# Substitutions in a minibinder against a Thermaceae mannosyltransferase

The target was dolichyl-phosphate-mannose-protein mannosyltransferase from Thermaceae, possibly a single domain of it.

Target sequence: MDFKELVNQAREAAENALKQAEAKFNEVKANLDKDGDGVPDQLEGVMNQAKQAAEQAKAKFEELKASLDKDGDGVPDQLKSLGEQARQAAEQAKAKAEELARAAQERLGKKS

Starting binder sequence: SNALDDLDELISELESVLNVLENGGVSHKVILTIKEILKTTIRIYKNVRRVLEKYVKSEEFRSAVVVKLASRAILILDGIMEVAEMIMNQ

Modelled complex:
């Protein structure tokens, strides 16, 4: 399996997990609303900021990819070396984030 | 561990990626943009952590928030990995 297929599969898996997380969040929110406790306005505000930041990040990544395609032969060795370090760090952080998401999902599943 | 502990770990992992970029000492536009994305995400996740601690006592609800934030962080980290691969392959 080549790198492009692995990236696409990982992206699809992450987007599906986010869709499932949004569905579960809405279920929990609805139960709180039935009990009259509601979701605090502050939480809704910061969660909207998190959504907007992720959407902006996606747009910025598309801009960066487009910029790198145009400039394809001018990347300094320092940037390539830092890119390798960043990739490794991001890969480790992703593995941990996946572990944390699974742990949180297990807590939700045991309650259901 | 609980949801707030997991959120703290998630934030720490994002900070570790940011620290790698800061310690690299490279002022290229691509690096500066990735750092801005990480700084913004970390600030917002810390705000969510504060709001959860103060206003949301349900562990189930806290866990649902952690799943959402971790899933979004994964997408951001995938974006960083993809851009980094393009840099390395130039």
């Amino acid at each position: 399996m080549d790198f492009k297929e692995l990236v696409n599969q990982a992206r699809e898996a992450a987007e599906n997990a986010l869709k499932q997380a949004e569905a579960k969040f809405n279920e929990v929110k609805a139960n709180l609303d039935k009990d009259g406790d509601g979701v605090p306005d502050q939480l809704e505000g910061v969660m909207n900021q998190a959504k907007q930041a992720a959407e902006q990040a996606k747009a910025k990544f598309e801009e960066l990819k487009a910029s790198l395609d145009k400039d394809g032969d001018g990347v300094p060795d320092q940037l390539k070396s830092l890119g390798e370090q960043a990739r490794q760090a991001a890969e480790q952080a992703k593995a941990k984030a996946e572990e944390l998401a699974r742990a949180a999902q297990e807590r939700l599943g045991k309650k259901s | 561990s609980n949801a707030l502990d997991d959120l703290d770990e998630l934030i720490s992992e994002l900070e570790s990626v940011l620290n790698v970029l800061e310690n690299g000492g490279v002022s290229h536009k691509v690096i500066l943009t990735i750092k801005e994305i990480l700084k913004t995400t970390i600030r917002i996740y810390k705000n969510v952590r504060r709001v959860l601690e103060k206003y949301v006592k349900s562990e189930e609800f806290r866990s649902a928030v952690v799943v959402k934030l971790a899933s979004r962080a994964i997408l951001i980290l995938d974006g960083i990995m993809e851009v980094a691969e393009m840099i390395m392959n130039q």

Nothing here was measured; every structure and every effect on binding was predicted.

## I80Y

I80, in binder helix 3, rested against target F61 and A90. The prediction for I80Y was that binding went down. Tyrosine kept both neighbors and hydrogen-bonded to the backbone of target A86, but nearby packing shifted, with binder I76 leaving target A57 and binder A84 leaving target G83. The ring was probably too bulky. The starting design remained the parent.

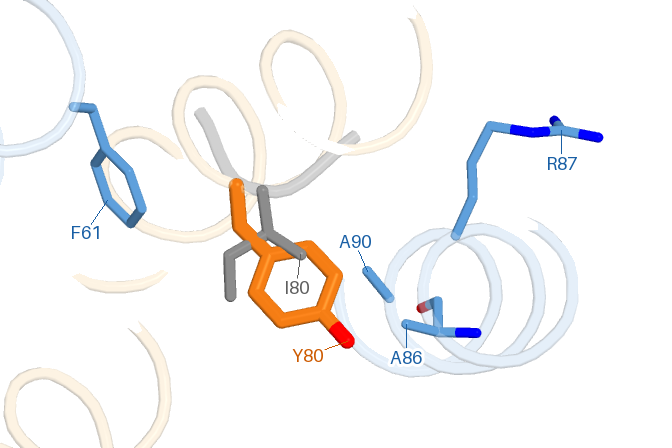
I80Y beside target F61, A86, R87 and A90, with the old side chain gray, the new one orange and target residues blue. These views use one predicted model apiece and draw its polar contacts as dashes; only those that persist from model to model count as bonds in the text.

## E59D and E85Q

At opposite ends of binder helix 3, E59 formed a salt bridge with target R107, while E85 paired with target R87 and touched F3. This mutant was flagged as possibly neutral for predicted affinity. Both bridges disappeared, though Q85 still met target F3, suggesting that these charge pairs contributed little. Neither substitution was kept.

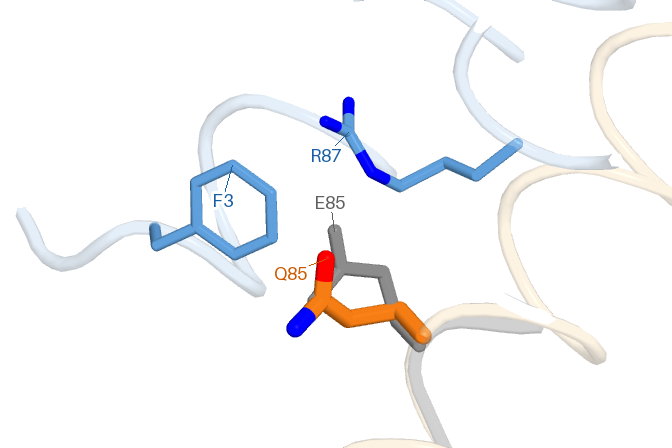
E85Q with target F3 and R87.

## I44T

I44, in binder helix 2, lay against target Q49 and A50. The I44T mutant was predicted to bind no differently from the parent. Threonine, also branched near the backbone, reached the same residues, so a smaller, more polar group apparently sufficed. The parent was retained.

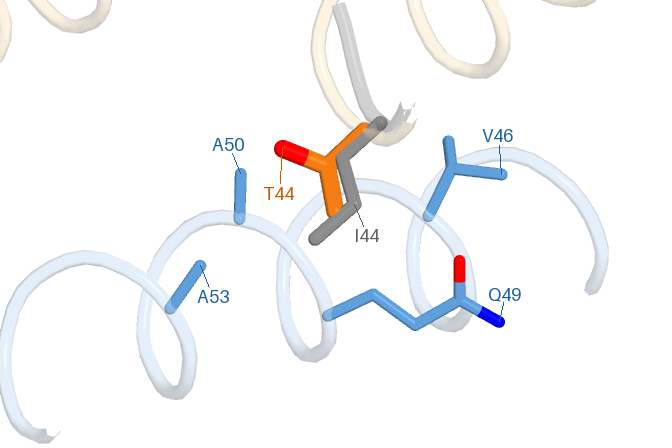
I44T near target V46, Q49, A50 and A53.

## G24L and I87Q

G24 in binder helix 1 only grazed target L82, whereas I87 in helix 3 nestled among target L68, L79 and K80. After G24L and I87Q, the computed affinity was lower. L24 settled against target L82 as binder L21 and I31 lost it, and Q87 kept only target L79. Either displaced neighbors or lost hydrophobic packing could have been responsible, and both substitutions were dropped.

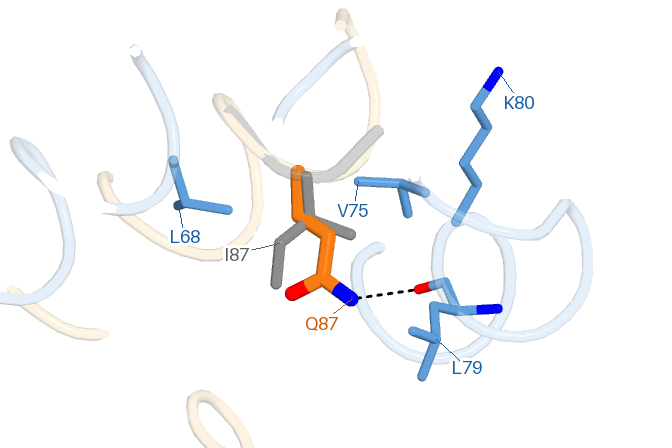
I87Q among target L68, V75, L79 and K80.

## V48T and K68I

V48 in binder helix 2 touched target V46 and M47, and K68 in helix 3 lay along target A21, F25 and M47. Introducing V48T and K68I gave an improvement in predicted binding. T48 kept only target V46, while I68 retained the lysine's partners and added target E22. Isoleucine plausibly suited this largely nonpolar patch better than a charged group, although neither substitution was tested alone. This mutant became the parent.

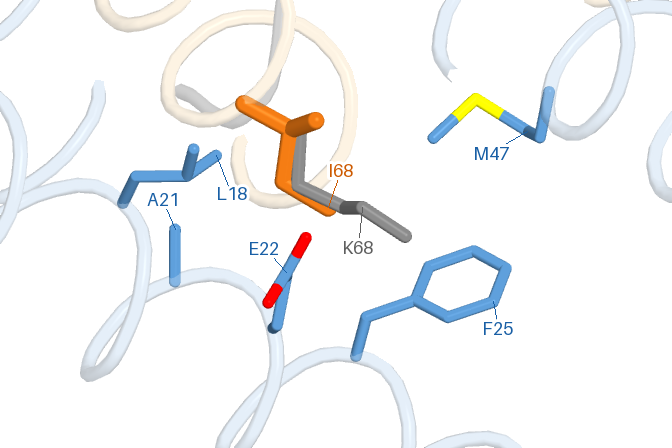
K68I with target L18, A21, E22, F25 and M47.

## T48W

The new parent's T48 contacted target V46. With T48W adopted, the target was expected to be held more weakly. Tryptophan reached target L43, V46 and M47, but binder I44, V51 and F61 lost target Q49, V46 and V39, respectively. The large ring likely gained its contacts at its neighbors' expense, and threonine stayed.

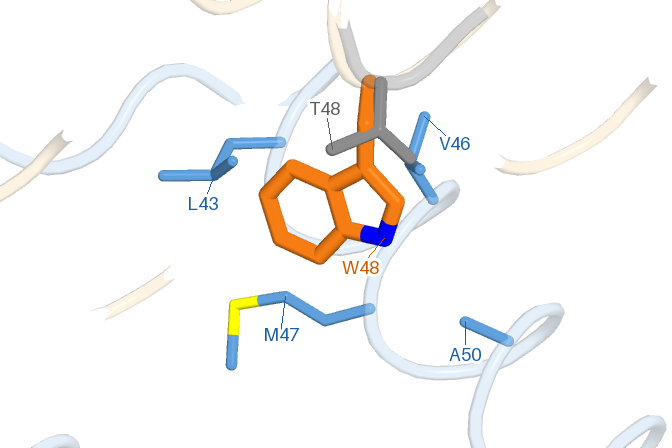
T48W beside target L43, V46, M47 and A50.

## E59D

Binder E59 leaned on target R107 and formed a salt bridge with it. The call for E59D alone was that predicted binding stayed flat. This time aspartate preserved the bridge. Since the earlier mutant lacking it had also been neutral, the pairing seemed dispensable. The parent kept E59.

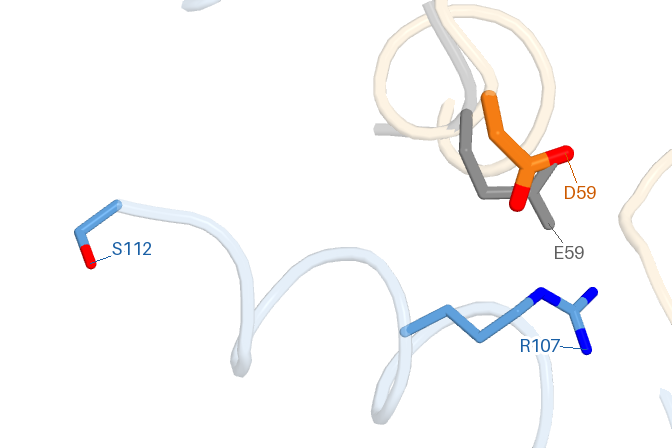
E59D near target R107 and S112.

## M86H

M86, late in binder helix 3, touched target K65 and L68. M86H was flagged as possibly making no difference to modelled affinity. Histidine held those contacts and added a hydrogen bond to target D69, which may merely have replaced bonds to water. It was not carried forward.

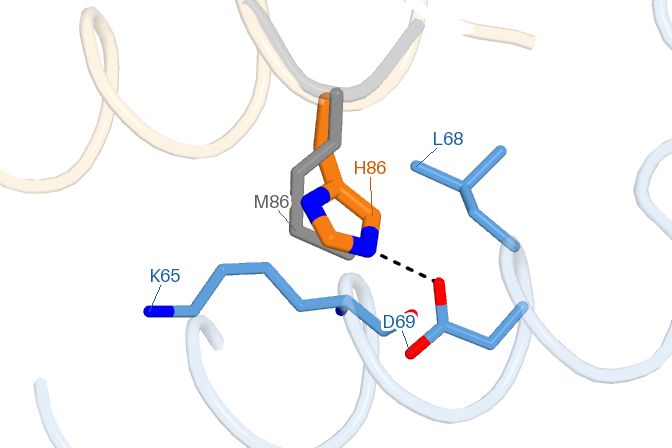
M86H with target K65, L68 and D69.

## I74Y and I76M

Midway along binder helix 3, I74 met target A14, K94, A97 and E98, and I76 met target A57 and F61. The modelled interface of the double mutant bound no differently. Y74 lost target A97 and M76 lost target A57, while binder D78 gained a salt bridge to target R11. These changes may have offset one another, and the parent stood.

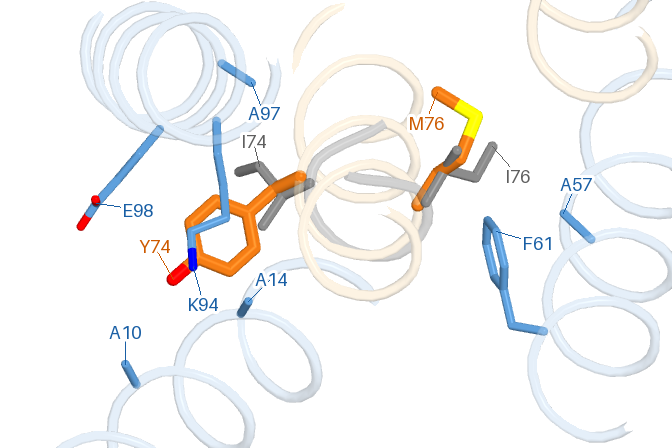
I74Y and I76M amid target A14, A57, F61, K94, A97 and E98.

## S63T

S63, early in binder helix 3, sat against target A104 and L108. After S63T, the predicted affinity was about the same. Threonine kept both partners, so its extra methyl group apparently fitted, although binder E59 lost its bridge to target R107. Serine was retained.

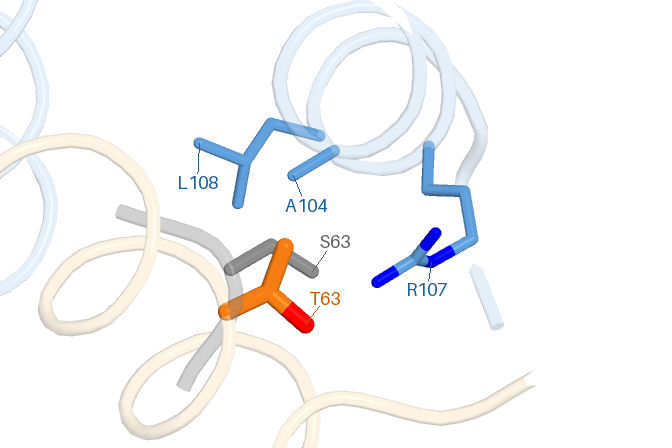
S63T beside target A104, R107 and L108.

## M81Q

M81 in binder helix 3 spanned target F3, R87, A90 and E91. Introducing M81Q produced no clear shift in computed binding. Glutamine kept target E91 and hydrogen-bonded to K94, while binder D78 paired with target R11. Polar gains perhaps balanced the lost packing. The parent was unchanged.

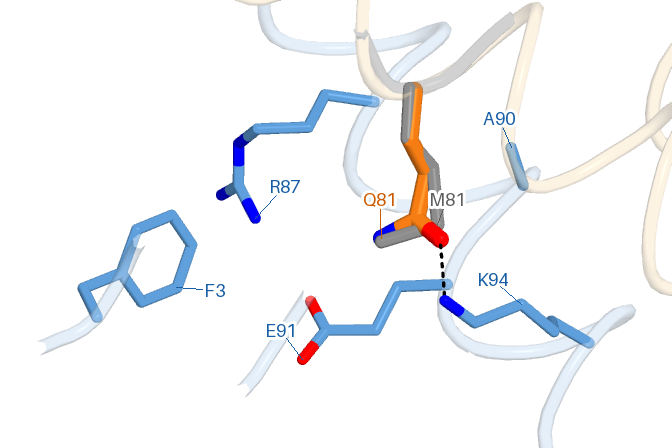
M81Q with target F3, R87, A90, E91 and K94.

## L75I

L75 in binder helix 3 faced target A14 and E15. With L75I in place, the target was predicted to be held about equally tightly. Isoleucine kept target A14 and traded E15 for K58, seemingly an even exchange for a side chain of the same size. Leucine stayed.

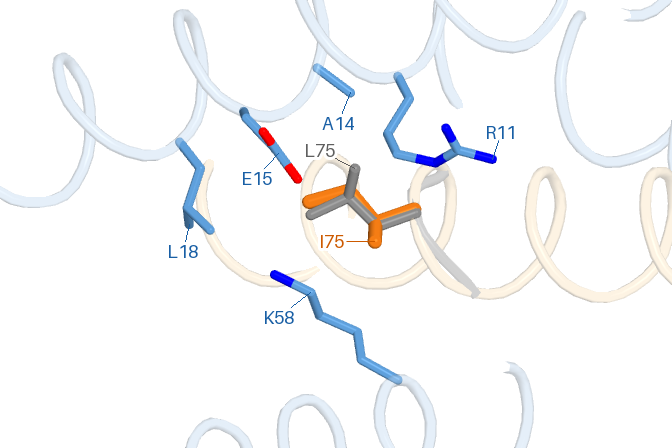
L75I near target R11, A14, E15, L18 and K58.

## Y55S

Y55, at the end of binder helix 2, covered target P40 and Q42. For Y55S, the prediction was that binding held level. Serine touched only target P40, and binder V51 lost target V46, yet the ring appeared to be expendable. The substitution was not adopted.

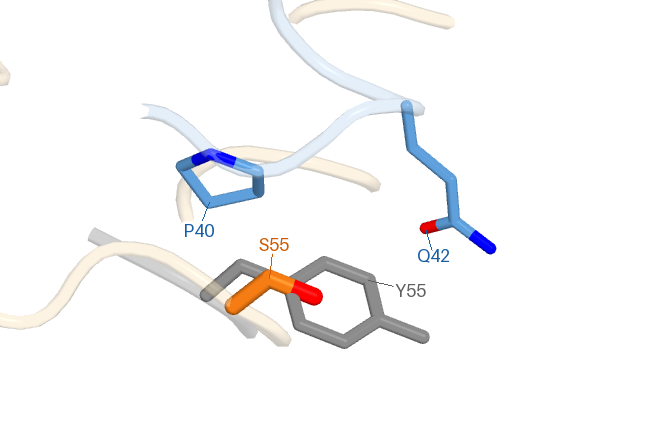
Y55S with target P40 and Q42.

## I37L and Y55S

This mutant again removed the ring lying on target P40 and Q42, and also changed binder I37, which touched target A57, K60 and F61 from helix 2. The pair was flagged as possibly leaving computed affinity unchanged. L37 reproduced the isoleucine's contacts and S55 again kept target P40, suggesting that either aliphatic shape served at position 37. Neither was kept.

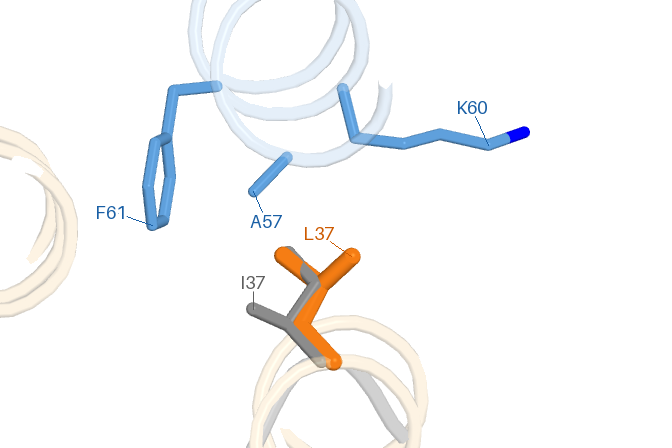
I37L against target A57, K60 and F61.

## V20N and L77D

V20 in binder helix 1 contacted target Q85 and A89, and L77 in helix 3 lay on target A90, A93 and K94. The mutant carrying V20N and L77D was predicted to bind worse. N20 lost target Q85, while D77 kept the leucine's neighbors and added a hydrogen bond to the backbone of target K94. Burying a charge against alanines was a likely cost, but its effect could not be separated from that of V20N. Both were discarded.

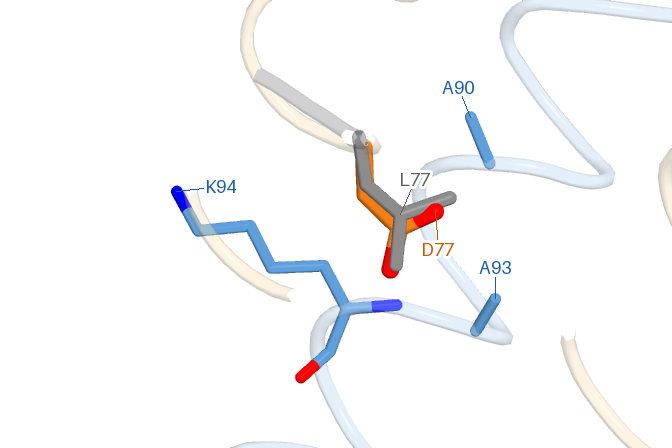
L77D beside target A90, A93 and K94.

## I74L

Binder I74, lying against target A14, K94, A97 and E98, was next changed alone. After I74L, the modelled affinity was essentially the same. Leucine gave up only target A14. Together with the tyrosine mutant, this suggested a position tolerant of different hydrophobic shapes. The parent kept isoleucine.

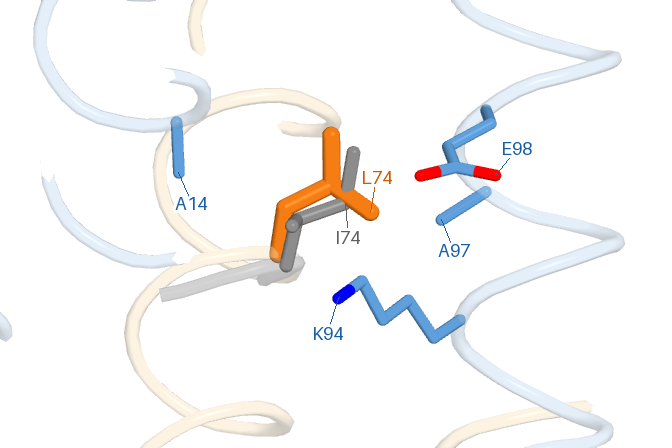
I74L with target A14, K94, A97 and E98.

## V67I and M81F

In binder helix 3, V67 touched target A21, A104 and Q105, and M81 touched target F3, R87, A90 and E91. Introducing V67I and M81F brought no evident change in predicted binding. I67 had the same partners as valine, while F81 kept only target R87 and E91. The added bulk apparently found little new surface, and the pair was set aside.

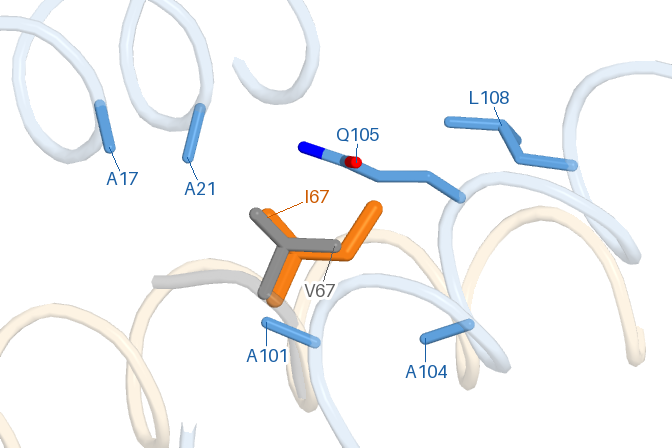
V67I among target A17, A21, A101, A104, Q105 and L108.

## S71Y

S71, in the middle of binder helix 3, touched only target L18. With S71Y adopted, the target was expected to be held more tightly. Tyrosine reached target A17, L18 and A101, linking helical segments far apart in sequence. The ring probably filled space beside the small alanines, outweighing the packing lost between binder E9 and target K96 and between binder V66 and target A104. This mutant became the parent.

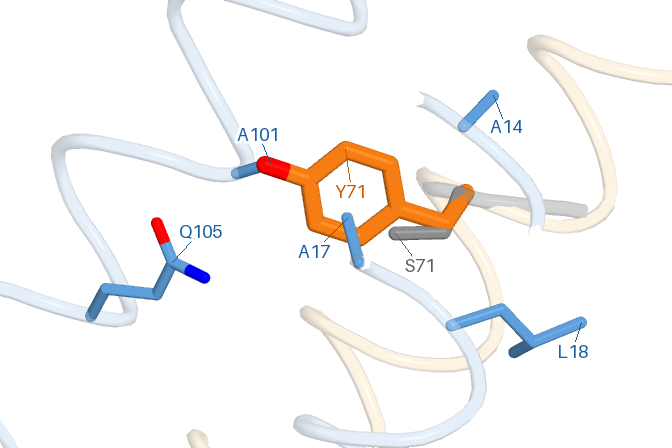
S71Y with target A14, A17, L18, A101 and Q105.

## F61N and I80M

In helix 3, the binder's F61 was surrounded by target F25, V28, K29, L32, V39 and L43, while binder I80 met the target's own F61 and A90. The call for F61N with I80M was that predicted binding fell. N61 retained only target V28, whereas M80 kept the isoleucine's partners and added target A86. Emptying the hydrophobic pocket seemed the likelier cause, though methionine might have contributed, since tyrosine at position 80 had also fared worse. The parent was retained.

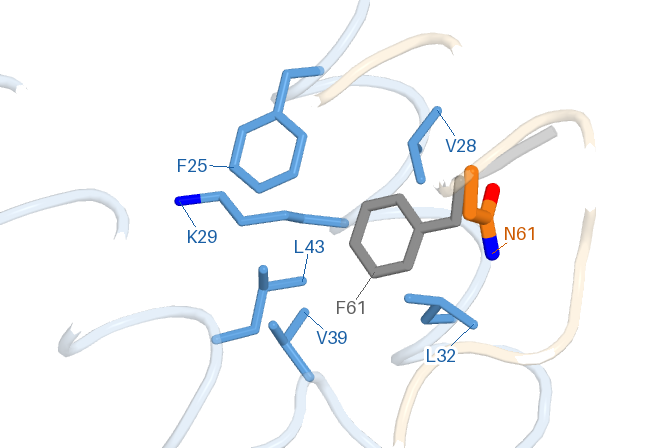
Binder F61N amid target F25, V28, K29, L32, V39 and L43.

## The final design and what the target favored

The best design carried V48T, K68I and S71Y. It was predicted to bind better than the starting design, with a confidently modelled interface.

Final binder sequence: SNALDDLDELISELESVLNVLENGGVSHKVILTIKEILKTTIRIYKNTRRVLEKYVKSEEFRSAVVVILAYRAILILDGIMEVAEMIMNQ

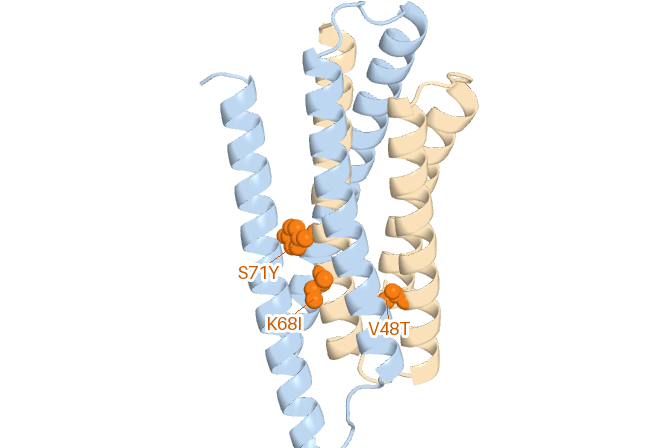
The final complex, with the target pale blue, the binder pale orange and side chains that differ from the start as orange spheres.

The predictions favored a largely hydrophobic interface carried by binder helix 3. The preferred binder had tyrosine at 71, reaching target A17, L18 and A101, and isoleucine at 68 against target F25 and M47, together with threonine at binder position 48. It also kept an aromatic ring at 61 and aliphatic side chains at 77, 80 and 87, although the evidence for 61, 68, 77 and 87 came only from double mutants. Binder positions 37, 44, 55, 59, 63, 67, 74, 75, 76, 81, 85 and 86 accepted the replacements tried without clear gain or loss.

The predictions argued against large rings at binder positions 48 and 80 and, less certainly, against polar or charged groups at 20, 61, 77 and 87. No mutant with a new hydrogen bond improved on its parent. What the models appeared to favor was nonpolar bulk where the target had room for it.